Sequence edits in a minibinder against a Bacillus glycosyltransferase

The target was a glycosyltransferase family 2 protein from Bacillus.

Target sequence: TEIKEKIIMKPFLSACLIVKNEEEMLGKCLESLRRVIEEIIVVDTGSTDSTKEIARQFTDKVYDFEWMNDFSEARNFAASKANGEWIIAIDADECVDPDNFKEAIKEIKFHQNKFNMYLVEITSFSGALGENTTVNQMPRIYVNDGTICYKRAIHEQLEAVEGGLRVSLSSLKVYHYGYLSNVVVKQDKKS

Starting binder sequence: MLTEEEIKKIKAPEILFDKATTQEMYRQLALAKKNGFAEMGEQLGDDRWKLHVAKDGKEILKM

Predicted starting complex, target first:
């Protein structure tokens, strides 16, 4: 092995995605991440479209996972491939703002180990022209030290398997386009 | 669980929830932040949580 060529700084934050048949949005999702995240892990659970080919344009870490009706197993499999100190779970129909993301990373570094999980603000667009919004706080960022993982096959939840959760809210904003019925509208709302 | 009106009136630095699910606490934390309170949720057991509260900023996180 080329250990000296592989001994670089570990990623601070790894993005983990589980995907299936997301060829329309995945490229925009990953494009929004590539300037701010060094490690992106994509786990494909059975795509029959161009999803995996698109993912491979952004990362070599594209894995197949046999879907067994268990969201937690798929998400934990993705986490098992992550080398970052922290994990962010992102869905294929979501995008981030790179500058906002950089500030969120600084926030996590500032607090060090005071928290082990962050909720992020998810803004979901709906309506024929994307004119409606809803906002929710969702647990998406968690420490990658073995103390937190997904549980439950359906309605998977992040749980502390050692110690307890210490949860704060991140300044990160995530934009969710999956409720839109028009591909052109989905592409236009990210800007 | 606290209503939004009760959250607006919080004066204590910490609130203990003896029976709250994780999802209920996420909603409480989000609701408190919407109203300018709460810096952290700390899980003490399966259904036991502490909500650390700061009004007008950062009192809990600075200590």
């Amino acid at each position: 092995t080329e250990i000296k060529e592989k001994i670089i700084m570990k990623p601070f934050l790894s993005a983990c995605l589980i995907v299936k048949n997301e060829e329309e949005m995945l490229g925009k999702c990953l494009e929004s991440l590539r300037r701010v995240i060094e490690e992106i892990i994509v786990v494909d659970t059975g795509s029959t479209d161009s999803t995996k080919e698109i993912a491979r344009q952004f990362t070599d870490k594209v894995y197949d996972f046999e879907w067994m009706n268990d969201f937690s197993e798929a998400r934990n499999f993705a986490a098992s491939k992550a080398n970052g100190e922290w994990i962010i779970a992102i869905d294929a129909d979501e995008c981030v703002d790179p500058d906002n993301f950089k500030e969120a990373i600084k926030e996590i570094k500032f607090h060090q180990n005071k928290f082990n999980m962050y909720l992020v603000e998810i803004t979901s667009f709906s309506g024929a022209l994307g004119e409606n919004t809803t906002v929710n706080q969702m647990p998406r960022i968690y420490v990658n030290d073995g103390t937190i993982c997904y549980k439950r096959a359906i309605h998977e939840q992040l749980e502390a398997v050692e110690g307890g959760l210490r949860v704060s809210l991140s300044s990160l904003k995530v934009y969710h386009y999956g409720y839109l019925s028009n591909v052109v509208v989905k592409q236009d709302k990210k800007s | 669980m606290l209503t939004e009106e009760e959250i607006k009136k919080i004066k204590a630095p910490e609130i203990l929830f003896d029976k709250a699910t994780t999802q209920e606490m996420y909603r409480q934390l989000a609701l408190a932040k919407k109203n300018g309170f709460a810096e952290m949720g700390e899980q003490l057991g399966d259904d036991r949580w502490k909500l650390h509260v700061a009004k007008d900023g950062k009192e809990i996180l600075k200590m």

Nothing was measured experimentally; the structures and the effects on binding are all computed predictions.

Candidate 1 combined T22M in binder helix 2 with E39A in strand 2. T22 had no lasting target contact, while E39 made a backbone hydrogen bond to target S168. The pair was predicted to bind far better and became the incumbent. M22 packed against target Q157 and E159, whereas A39 only grazed S168. Binder L29 traded target S168 for L119, and binder I60 and L61 gained target F115 and F110, respectively. The added packing may explain the gain, though neither edit was tried alone.

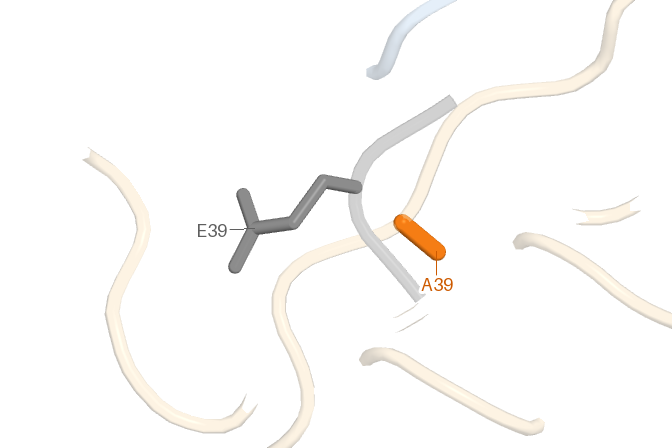
E39A, with the old side chain gray and the new one orange; target residues, blue in close-ups, are too distant to appear here. Dashes in these pictures mark polar contacts in a single prediction; some don't hold up in repeat predictions, and the text doesn't count them.

Candidate 2 introduced L29F in helix 2, where leucine lay against target L119, V167 and L169. The modelled interaction became much weaker. F29 lost L169, and binder I60, L61 and M63 lost contacts with target K114 or F115, suggesting that the bulky ring shifted the binder.

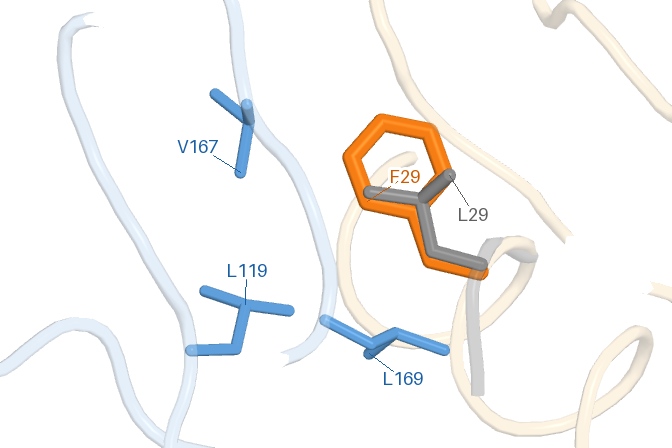
L29F with target L119, V167 and L169.

Candidate 3 carried G41W and Q43I in strand 2. G41 paired backbones with target V167; Q43 hydrogen-bonded to target L165 and packed against it and G164. It came out far behind in the prediction. No reliable binding arrangement emerged, so the cause was unresolved, although tryptophan may have crowded the paired strands.

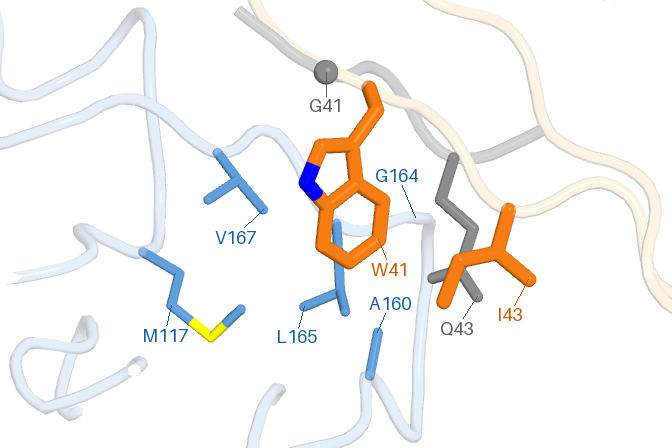
G41W and Q43I with target M117, A160, G164, L165 and V167.

In candidate 4, M22L replaced the methionine touching target Q157 and E159. Predicted affinity was essentially unchanged, and the incumbent stayed. L22 kept only Q157, which suggested that the E159 contact mattered little.

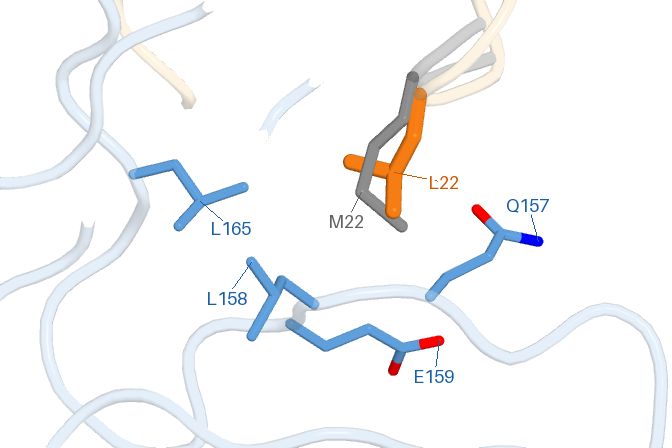
M22L with target Q157, L158, E159 and L165.

Candidate 5 joined Q23V in helix 2 to G41E. Q23 hydrogen-bonded to target Q157, and G41 to the backbone of target V167. The edits were expected to reduce affinity sharply. The binder could not be placed with confidence; either losing the glutamine's bond or burying a charge beside V167 could have contributed.

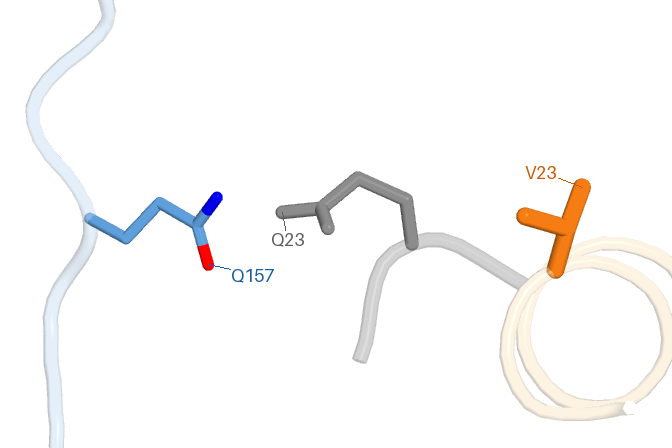
Q23V with target Q157, the variant overlaid on the earlier design's pose.

Candidate 6 altered helix 2 with M22H and Y26L. M22 contacted target Q157 and E159, and Y26 covered target M117, L119, P139 and V167. This design was predicted to bind worse. H22 retained Q157, and L26 only L119 and P139. Leucine probably covered this hydrophobic patch less well than the aromatic ring, but the histidine may also have cost something.

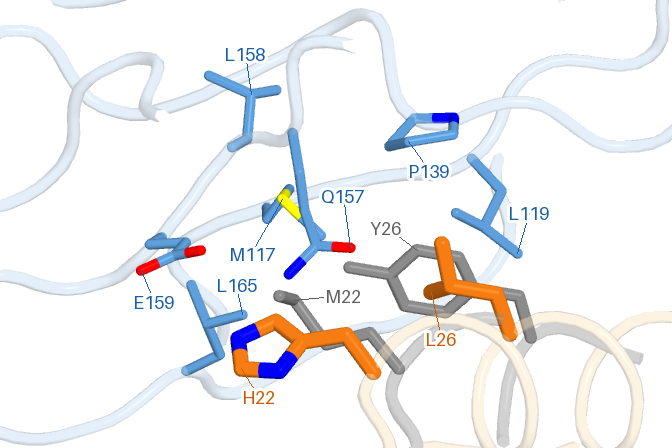
Y26L and M22H with target M117, L119, P139, Q157, L158, E159 and L165.

Candidate 7 made M63Q at the binder's C-terminus, where methionine formed a backbone hydrogen bond to target K114. It came out about level in the prediction and was not kept. Q63 had no persistent contact, binder I60 left target F115, and binder L61 left target F110 and H111. These losses did not explain the neutral result.

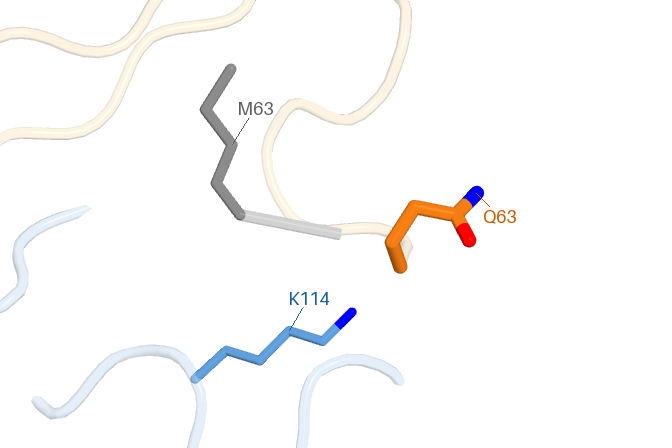
M63Q with target K114, the old binder overlaid on the new pose.

Candidate 8 paired L29K with E42Y. L29 sat against target L119, V167 and L169, while E42 in strand 2 just brushed target L165. Predicted binding was far worse. No dependable complex was obtained; placing lysine's charge against a hydrophobic surface was a plausible cause, inseparable here from the tyrosine's effect.

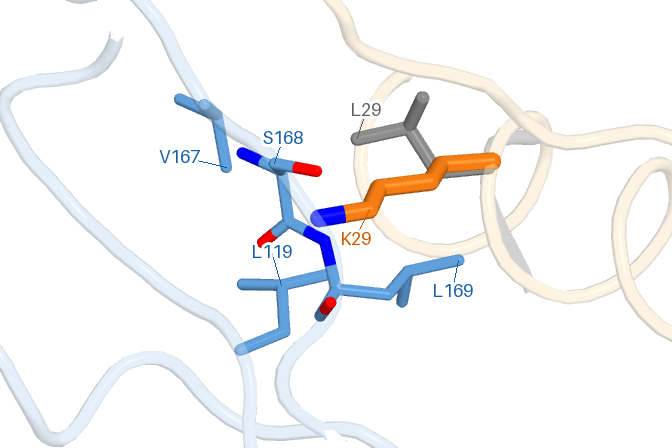
L29K with target L119, V167, S168 and L169, the variant overlaid on the earlier design's pose.

In candidate 9, A30G removed a helix 2 methyl group that rested on target Q137. The modelled interaction held roughly steady, and alanine was retained. G30 only skimmed target Q137 and L169, so the methyl's packing appeared dispensable.

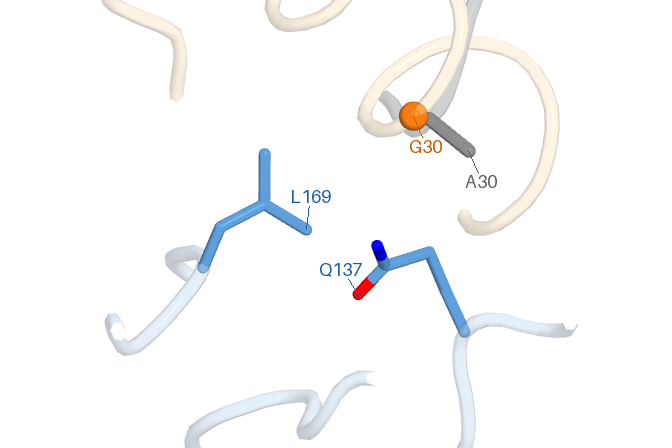
A30G with target Q137 and L169.

Candidate 10 applied E42T to the glutamate at the edge of target L165. The edit was expected to reduce affinity. T42 touched L165 just as lightly, but binder M22 lost target Q157 and binder L61 lost target K114 and F115. The glutamate may have helped position the binder indirectly.

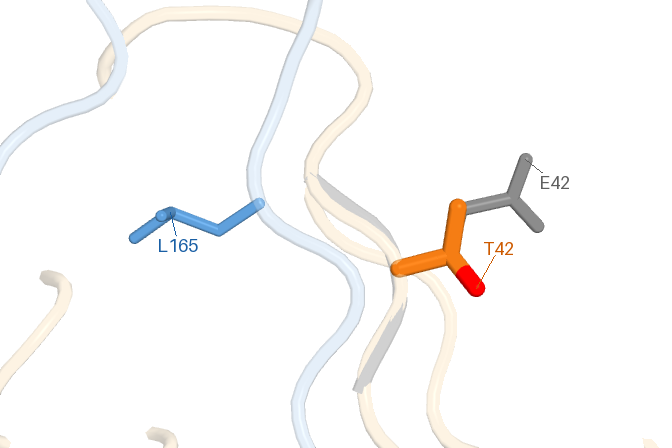
E42T with target L165.

Candidate 11 placed L16F in strand 1, where leucine made no sustained contact with the target. Predicted binding stayed about the same, so the edit was dropped. F16 also remained off the interface, the likely reason it made little difference.

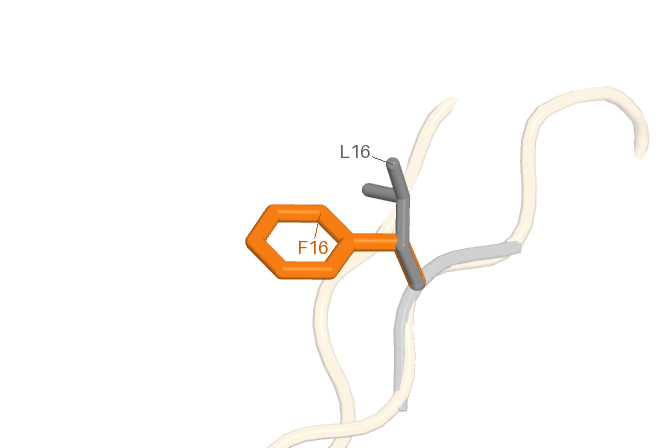
L16F, with no target residue near enough to draw.

Candidate 12 introduced G41I at the glycine paired with the backbone of target V167. The modelled interaction grew stronger, making this the incumbent. I41 preserved the hydrogen bond and added side-chain packing on V167, which binder Y26 and W49 no longer touched. Binder L29 and M63 gained packing on target S168 and K114, respectively, while binder M22 lost target E159. Isoleucine is β-branched and favors strands, so it probably supported the pairing while covering the valine.

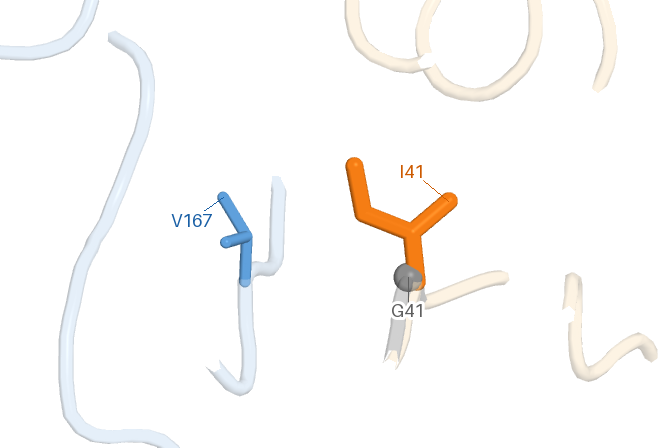
G41I with target V167.

Candidate 13 combined Y26S and I41N. Y26 lay across target M117, L119 and P139, and I41 both bonded to and packed against target V167. The pair fell far behind the incumbent in the prediction. S26 reached only L119, N41 kept only the backbone bond, and binder A39 lost a backbone bond to target S168. Reduced hydrophobic packing was the likely cause, with each edit's share unknown.

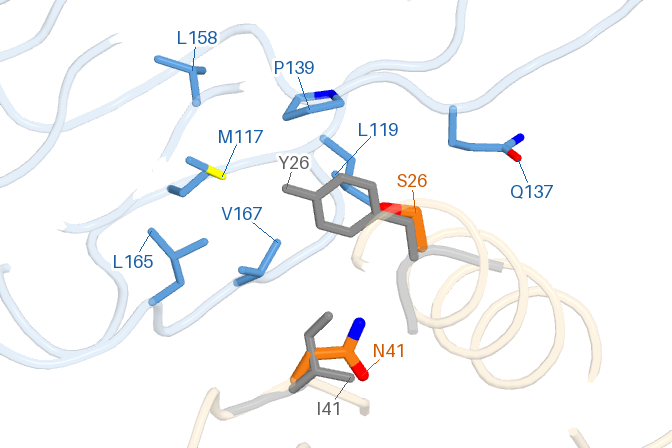
Y26S and I41N with target M117, L119, Q137, P139, L158, L165 and V167.

In candidate 14, E42H replaced the glutamate that lightly touched target L165. The design was predicted to bind worse. Yet H42 packed against target R166, binder L61 gained target F110 and H111, and binder M63 exchanged packing on target K114 for a backbone bond. The contacts did not account for the decline. As with threonine, losing a negative charge near R166 may have mattered, although no salt bridge was seen.

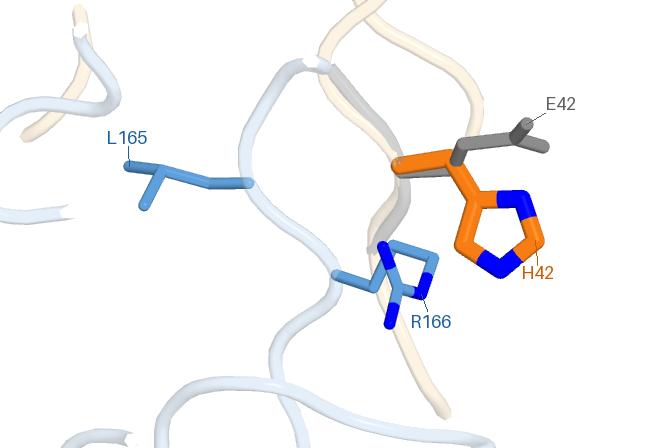
E42H with target L165 and R166.

Candidate 15 made G57E in helix 3, at a glycine without a stable target contact. The edit was expected to enhance affinity and was carried forward. E57 hydrogen-bonded to and packed against target H111. Binder I60 gained target F115 and binder L61 gained target F110 and H111, though binder A39 lost its bond to target S168. Glutamate probably anchored the helix, and may also have stabilized it by replacing a flexible glycine.

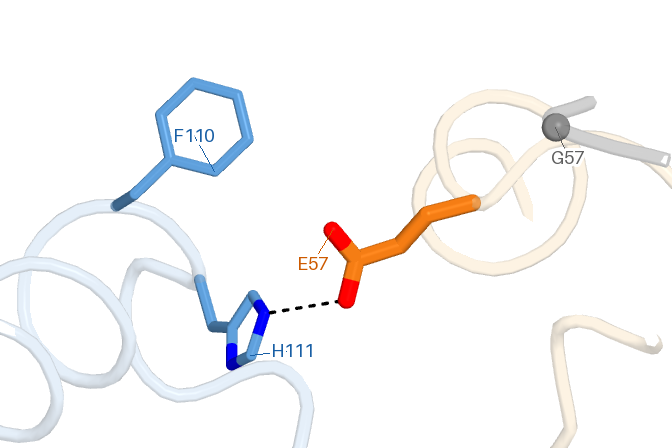
G57E with target F110 and H111, the old binder overlaid on the new pose.

Candidate 16 introduced I41M, where isoleucine held target V167 through backbone and side chain. It came out behind in the prediction. M41 kept both interactions; binder Q23 gained a hydrogen bond to target Q157, and binder E57 lost its packing on target H111. These contacts gave no clear explanation, but flexible, unbranched methionine may have supported the strand less well.

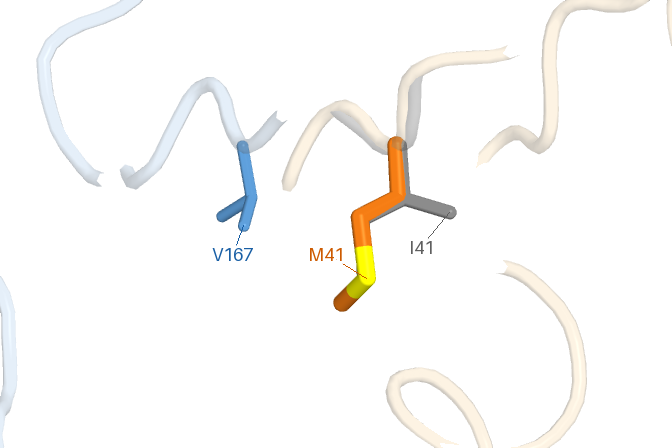
I41M with target V167.

The best design overall was candidate 15, carrying T22M, E39A, G41I and G57E. It had a confidently modelled interface and was predicted to bind far better than the starting binder.

Final binder sequence: MLTEEEIKKIKAPEILFDKATMQEMYRQLALAKKNGFAAMIEQLGDDRWKLHVAKDEKEILKM

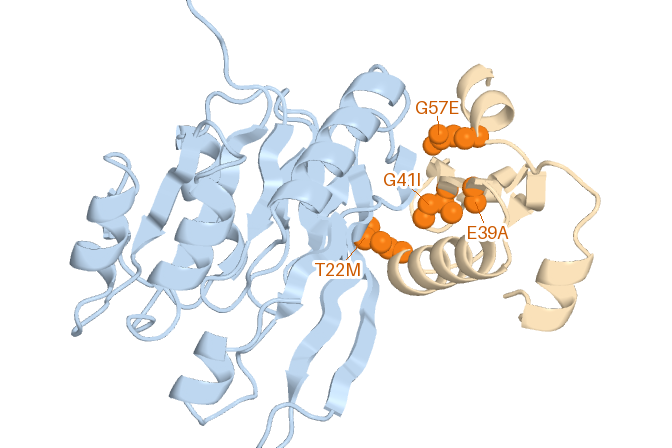
The final complex, with the target pale blue, the binder pale orange and side chains that differ from the start shown as orange spheres.

The predictions favored a binder whose strand 2 paired with target V167 and L165 through positions 41 and 43, with hydrophobic, β-branched isoleucine at 41, glutamate at 42 and glutamine retained at 43. On helix 2, they favored methionine or leucine at 22 against target Q157, leucine at 29 against target L119 and V167, and probably an aromatic residue at 26 over target M117, L119 and P139. On helix 3, they favored glutamate at 57 bonding to target H111, with hydrophobic I60 and L61 covering target F115. Binder positions 16, 30 and 63 tolerated the edits tried. The predictions argued against phenylalanine at 29, methionine at 41 and replacing E42. On the less certain evidence of paired edits, they also disfavored shrinking Y26, placing a charge at 29, and putting a very bulky, charged or polar side chain at 41.